# Designing a minibinder against archease

How can a small helical protein grip a surface where acidic side chains lie among exposed aromatic rings and a lysine? Covering the rings can release water favorably, but covering charged groups carries a cost. This site on archease from Thermodesulfovibrio thiophilus poses that problem to an 83-residue minibinder.

Target sequence: MSYQVIDVLGDVGLRAEGRSCEECFINAGLGLYSLITDLNLIEQKETKEFELSTETLEDLLVSFLNELIFIFDTSGFIGNSIEVDIENNIIKVKIHGEVFDPKKHERRLLVKAATYHNLVVKQKNNHWIAEIIFDI

Starting binder: SERENLKRALKQGQLIAKRIRAIIDAMEDPEAKAKAEEYYNKGMELLGQVEALLAKKDPKYYAEIDAKRKEALDNFKEVIPLR

The two are predicted to dock like this:
């Protein structure tokens, strides 16, 4: 019920849902991480944190996912639990996980960037939906 | 609009470039640093081309803009393992 993978002509997308904007962003982040590896094998040994601010929720989602990708690219850190607080287009994130270990973890996809192509961030009542396509 | 989305994507590429510049500035191995500078300079050249093509306000360039944006990102990311 949290996220599902969408295959788009040589690219990969996600549809994430939540009862709040924060839950929807959490599920988008976990969906991204699930494209990279099997999250069941991740242990919560460390926590990484960051904060971002943008002008729109669409920019906030793209920047949030791109920061997750950048953290993975530079340190190998990946999580299976994410905490998100969003207020006034500021996102505060905590990621619980560990540094990817090729002896322990399977590398699935190389995810290069979150994109604006067919980007959706919308709310209907207590239901939030995000759809995003990644460069791979 | 597609043009606005491409402009937003250019901004994302520029933010990555700034972080890559900081990585290169912190490097101490001259040979690795020189190689990283080559990747950075190519990425910046491509972003400059994206900006110039966006300024034409002509949708016939949008596929080329997106391809150049992706290539710029590929070049910037080549810096990371050289650290």
């Amino acid at each position: 019920m949290s996220y599902q993978v969408i295959d788009v002509l040589g690219d990969v997308g996600l549809r994430a849902e939540g009862r709040s904007c924060e839950e929807c962003f959490i599920n988008a982040g976990l969906g991204l991480y699930s494209l990279i590896t099997d999250l069941n094998l991740i242990e919560q040994k460390e926590t990484k944190e960051f904060e971002l601010s943008t002008e729109t929720l669409e920019d906030l989602l793209v920047s949030f996912l791109n920061e997750l990708i950048f953290i993975f690219d530079t340190s190998g850190f990946i999580g299976n639990s994410i905490e998100v607080d969003i207020e006034n287009n500021i996102i505060k994130v905590k990621i619980h996980g560990e540094v990817f270990d090729p002896k322990k973890h399977e590398r699935r996809l190389l995810v290069k960037a979150a994109t604006y192509h067919n980007l959706v961030v919308k709310q209907k009542n207590n239901h939030w939906i995000a759809e995003i396509i990644f460069d791979i | 609009s597609e043009r606005e989305n491409l402009k937003r994507a250019l901004k994302q590429g520029q933010l990555i470039a700034k972080r890559i510049r900081a990585i290169i500035d912190a490097m101490e191995d001259p040979e690795a640093k020189a190689k990283a500078e080559e990747y950075y300079n190519k990425g910046m050249e491509l972003l400059g081309q994206v900006e110039a093509l966006l300024a034409k306000k002509d949708p016939k360039y949008y596929a080329e803009i997106d391809a150049k944006r992706k290539e710029a990102l590929d070049n910037f990311k080549e810096v990371i393992p050289l650290r």

All structures and binding effects here are inferred by computation rather than measured. Each round makes substitutions in the template, meaning the best design so far, and is compared with it. Residues belong to the binder unless marked as the target's.

## The contact faces of helices 1 and 3

Round 1. N5 in helix 1 rests against target Y116, and R69 in helix 3 forms a salt bridge with target D135. Would N5→Q/R69→L make the binder better?

Prediction: Probably not; it looks far worse. No reliable bound arrangement emerges. Leucine cannot replace the salt bridge, which may matter, but the longer amide at position 5 could share the blame.

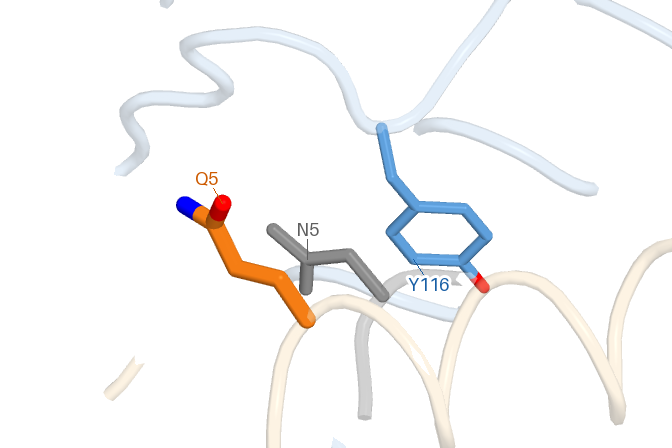
N5→Q beside target Y116, with the old side chain gray, the new one orange and the target blue. Only one of the repeated predictions is pictured each time, with dashes for its possible hydrogen bonds; the text goes by what most predictions agree on, which may be fewer bonds.

Round 2. In helix 1, E2 has no lasting target contact, while R19 pairs with target E67 and lies against target F70. Does E2→I/R19→K give a stronger binder, a weaker binder or no change?

Prediction: A stronger binder, and the new template. K19 keeps the same partners, and I2 stays out of contact. Elsewhere, R8 gains a hydrogen bond to target T56, while L73 eases away from target K112. These small shifts do not clearly explain the gain.

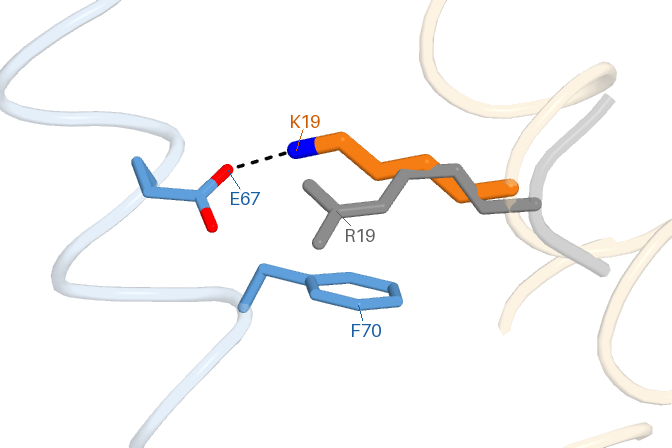
R19→K with target E67 and F70.

Round 3. I16 in helix 1 only grazes target F70, and D74 in helix 3 forms a salt bridge with target K112. How would you describe the impact of I16→Y/D74→Y on binding?

Prediction: Positive, most likely, and both substitutions join the template. Y16 and I23 now pack against target F70, and K77 against target K112; Y74 has no steady partner. Fuller coverage of the exposed phenylalanine may outweigh the lost salt bridge, though neither substitution is tested alone.

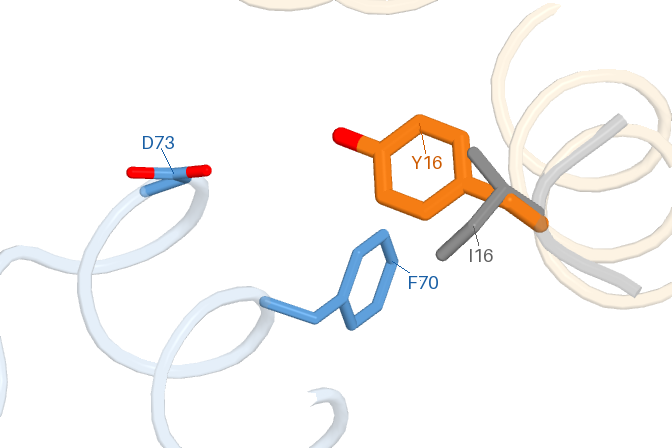
I16→Y with target F70 and D73.

## The middle of helix 1

Round 4. Q12 sits against target V62 and Y116 and hydrogen-bonds to target S63, N66 and Y116. L73 in helix 3 brushes target K112 and A113. Would Q12→E/L73→D improve the binder?

Prediction: Probably not; it looks much worse. The binder's placement becomes uncertain. Adding carboxylates opposite an already acidic surface plausibly causes repulsion.

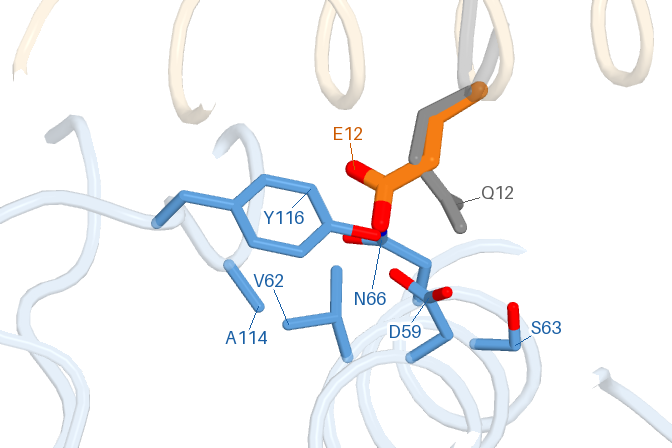
Q12→E, laid onto the template's pose, with target D59, V62, S63, N66, A114 and Y116.

Round 5. Q12 hydrogen-bonds to target S63, N66 and Y116, while Y16 covers target F70. Where does Q12→N/Y16→L belong: stronger binder, weaker binder or no change?

Prediction: A far weaker binder. L16 still meets target F70, but N12 only skims target V62, N66 and Y116, and R8 loses its bond to target T56. Asparagine offers the same amide as glutamine on a chain one carbon shorter, so reach seems to matter.

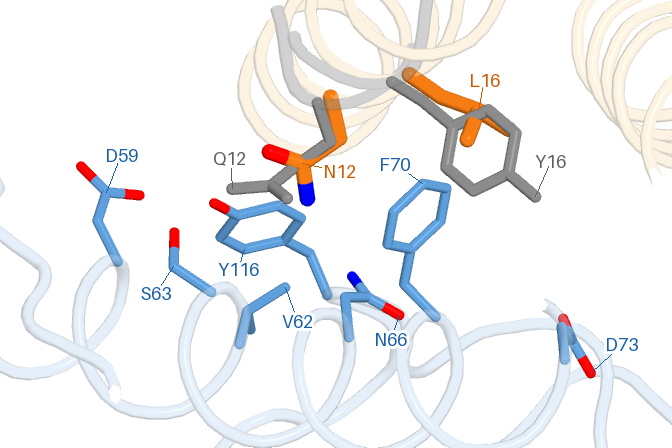
Q12→N/Y16→L amid target V62, S63, N66, F70 and Y116.

Round 6. Q12 supplies both packing and hydrogen bonds around target Y116, and K70 in helix 3 pairs with target D135. What impact does Q12→V/K70→I have on binding?

Prediction: Strongly negative, most likely. V12 retains only packing against target Y116, I70 has no steady contact, and R8 lets go of target T56 and D59. Y16 gains a hydrogen bond to target D73, and L73 and Y74 settle against target K112, but this apparently cannot repay the lost polar interactions.

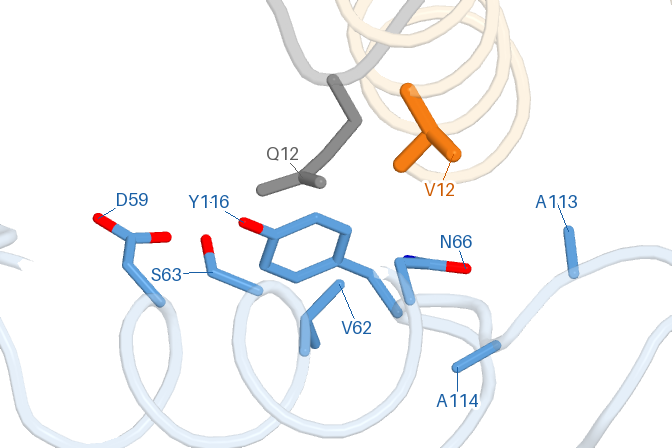
Q12→V amid target D59, V62, S63, N66 and Y116.

Round 7. The amide of Q12 engages target S63, N66 and Y116, and the ring of Y16 meets target F70. Would Q12→E/Y16→H make the binder better?

Prediction: Probably not; it looks worse. E12 keeps target V62 and N66 as partners but loses target S63 and Y116, and H16 hardly reaches target F70. K70 gains packing against target D135, and Y74 against target K112. Glutamate has glutamine's length but lacks its hydrogen-bond donor, which may explain the decline together with the smaller ring at position 16.

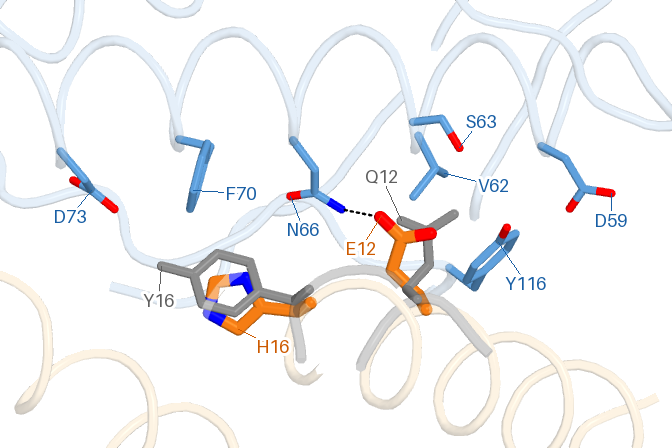
Q12→E/Y16→H amid target V62, S63, N66, F70 and Y116.

Round 8. K19 pairs with target E67 and leans on target F70, which neighboring I20 only grazes. Is K19→H/I20→L a stronger binder, a weaker binder or unchanged?

Prediction: A much weaker binder. H19 still touches target F70 but forms no salt bridge, and L20 has no stable contact. Target D73 gains a hydrogen bond from Y16 while losing contact with I80. Histidine is shorter than lysine and mostly neutral, so the missing charge pair is a likely contributor.

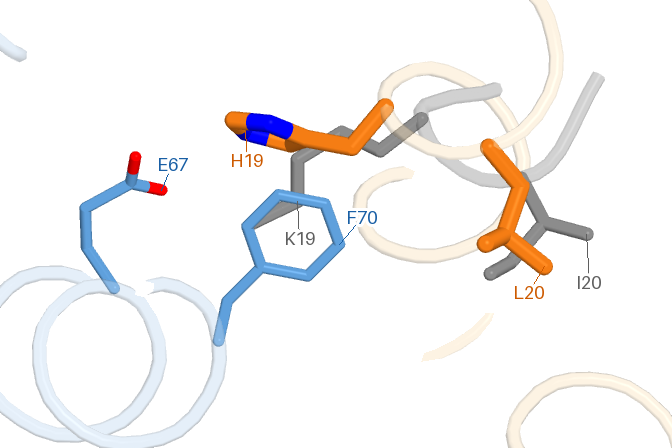
K19→H/I20→L with target E67 and F70.

## The salt bridges around the site

Round 9. K70 pairs with target D135. Farther along helix 3, K77 pairs with target D73, lies against target K112 and hydrogen-bonds to that residue's backbone. How would you describe the effect of K70→H/K77→H?

Prediction: Negative, most likely. H70 rests on target D135, H77 preserves the contacts with target K112, and L73 now packs against both of those residues. Neither histidine forms a salt bridge, suggesting that touching this region is no substitute for complementing its charge.

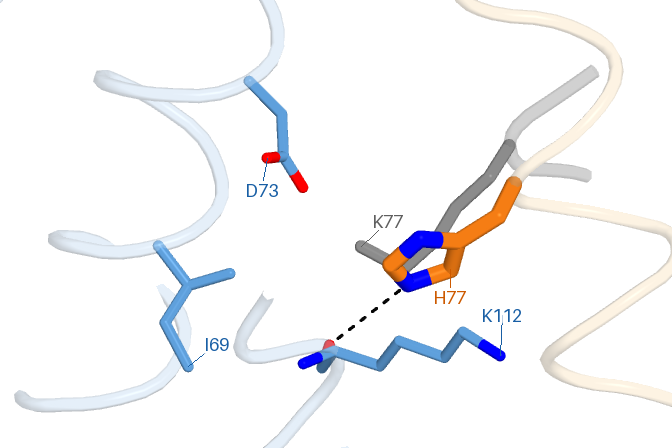
K77→H with target I69, D73 and K112.

Round 10. R8 in helix 1 pairs with target D59, hydrogen-bonds to target T56 and lies on target Y116. K19 contacts target E67 and F70. Would R8→E/K19→E help?

Prediction: Probably not; it looks far worse. No convincing complex forms in the computation. Each substitution would put a negative charge opposite a target carboxylate, presumably turning attraction into repulsion.

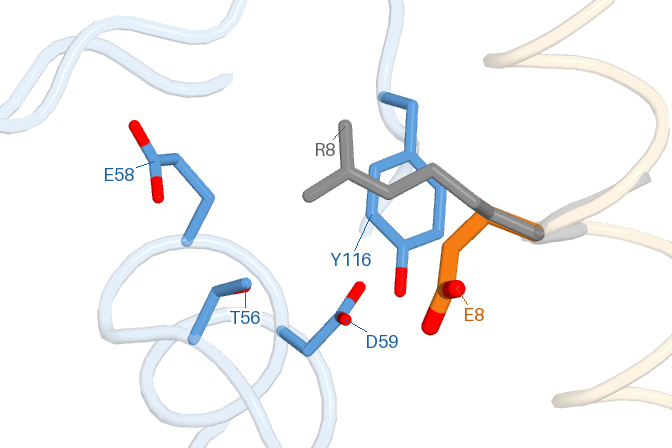
R8→E, laid onto the template's pose, with target T56, E58, D59 and Y116.

Round 11. Y16 covers target F70, and R69 forms a salt bridge with target D135. Which bin fits Y16→W/R69→P: stronger binder, weaker binder or no change?

Prediction: A far weaker binder. W16 stays on target F70, but P69 has no steady partner. Y74 picks up contacts with target K112 and D135, while R8 loses its bond to target T56 and K77 its packing against target K112. Proline removes a charge and may distort helix 3, though tryptophan's bulk could also contribute.

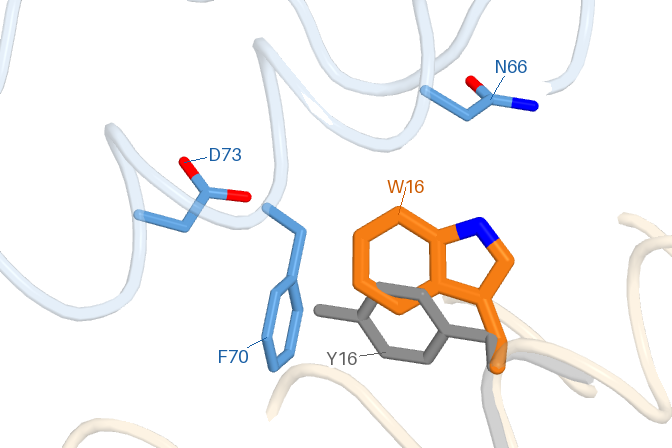
Y16→W with target N66, F70 and D73.

Round 12. L73 lightly touches target K112 and A113, while K77 links target D73 and K112. What is the impact of L73→M/K77→E on binding?

Prediction: Strongly negative, most likely. The binder cannot be placed with confidence. Glutamate at position 77 would face target D73 with a like charge and could not donate a hydrogen bond to the target backbone. That seems a likelier cause than the mild change to methionine.

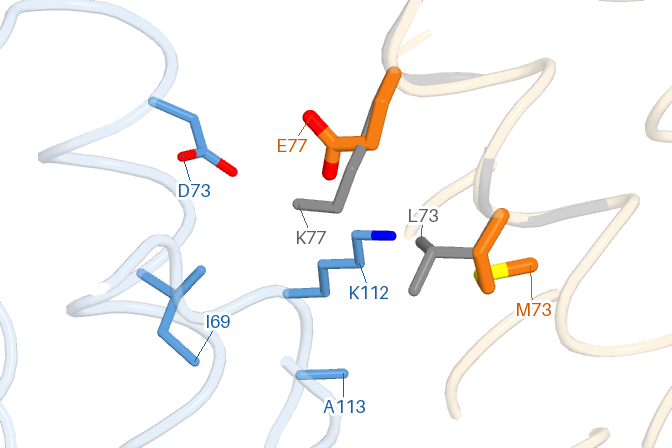
L73→M/K77→E, laid onto the template's pose, with target I69, D73, K112 and A113.

## Helix 3 and the adjoining face of helix 1

Round 13. Y16 rests on target F70, and I80, late in helix 3, packs against target D73 and T74. Would Y16→V/I80→G make the binder better?

Prediction: Probably not; it looks much worse. No dependable binding geometry appears. Both substitutions remove packing surface, and both new residues are relatively poor helix formers, so fit and fold may suffer together.

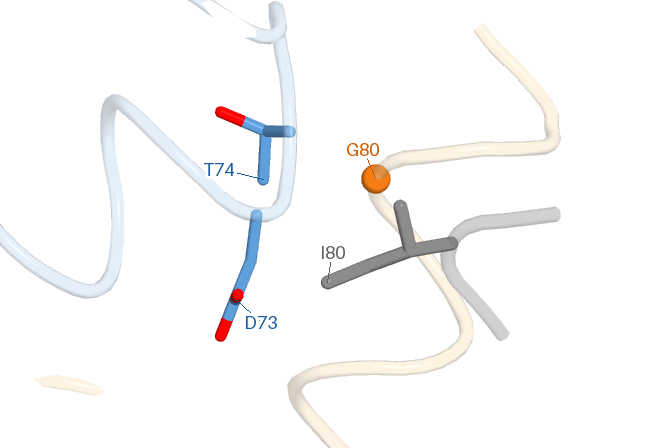
I80→G with target D73 and T74.

Round 14. I20 skims target F70, while K77 engages target D73 and K112. Does I20→T/K77→F sort as a stronger binder, a weaker binder or no change?

Prediction: A much weaker binder. The modelled complex is too uncertain to read contacts from. Phenylalanine can supply neither lysine's salt bridge nor its hydrogen bond, a plausible cause, and threonine may also disturb the binder's own packing.

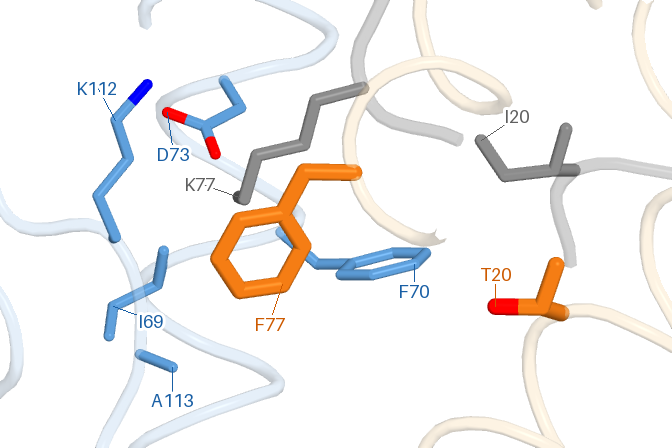
I20→T/K77→F with target I69, F70, D73, K112 and A113.

Round 15. Y16 lies against target F70, and K70 pairs with target D135. How would you describe the impact of Y16→P/K70→R?

Prediction: Strongly negative, most likely. The binder finds no well-defined position. Because arginine preserves the charge, suspicion falls mainly on proline, which removes the ring and interrupts backbone hydrogen bonding in the middle of helix 1.

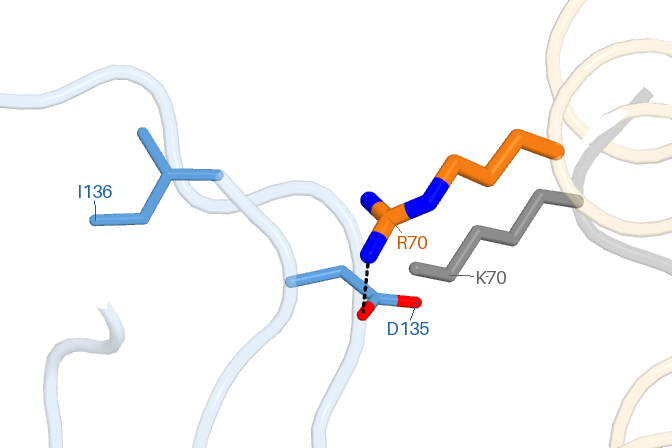
K70→R with target D135 and I136.

Round 16. R8 contacts target T56, D59 and Y116, and K77 spans target D73 and K112. Would R8→K/K77→E improve the binder?

Prediction: Probably not; it looks far worse. No trustworthy interface emerges. As in round 12, charge reversal opposite target D73 is a likely culprit, although losing arginine's broad hydrogen-bonding group could add to the cost.

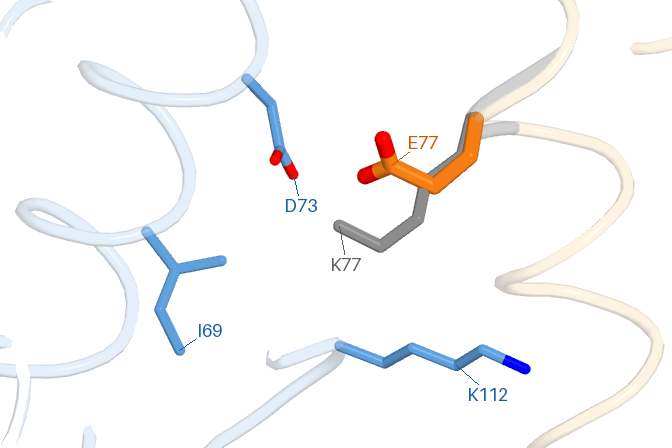
K77→E, laid onto the template's pose, with target I69, D73 and K112.

## The interface as a whole

The best design is the template from round 3, carrying E2→I/I16→Y/R19→K/D74→Y. It is predicted to be far better than the starting binder, with a confidently modelled interface.

Final binder: SIRENLKRALKQGQLYAKKIRAIIDAMEDPEAKAKAEEYYNKGMELLGQVEALLAKKDPKYYAEIDAKRKEALYNFKEVIPLR

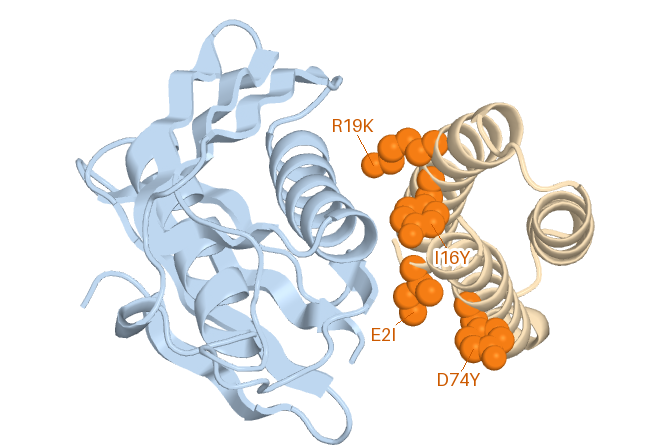
The final complex, with the target pale blue, the binder pale orange and side chains that differ from the start as orange spheres.

What does this target want from a binder? Since substitutions come in pairs, each position's role remains an inference. On helix 1, the predictions favor glutamine at 12, with the reach and hydrogen-bonding pattern to engage target S63, N66 and Y116. They also favor covering the target's rings: N5 and R8 against target Y116, and Y16, K19 and I23 around target F70. At the end of helix 3, the bulky I80 and the loop residue R83 meet target T74.

Around these contacts, the predictions favor long, positive side chains facing the acids: R8 for target D59, K19 for target E67, K77 for target D73, and R69 and K70 for target D135. They disfavor acidic or neutral replacements at those positions, a shorter or charged side chain at 12, loss of bulk at 16 and 80, and proline within either contact helix.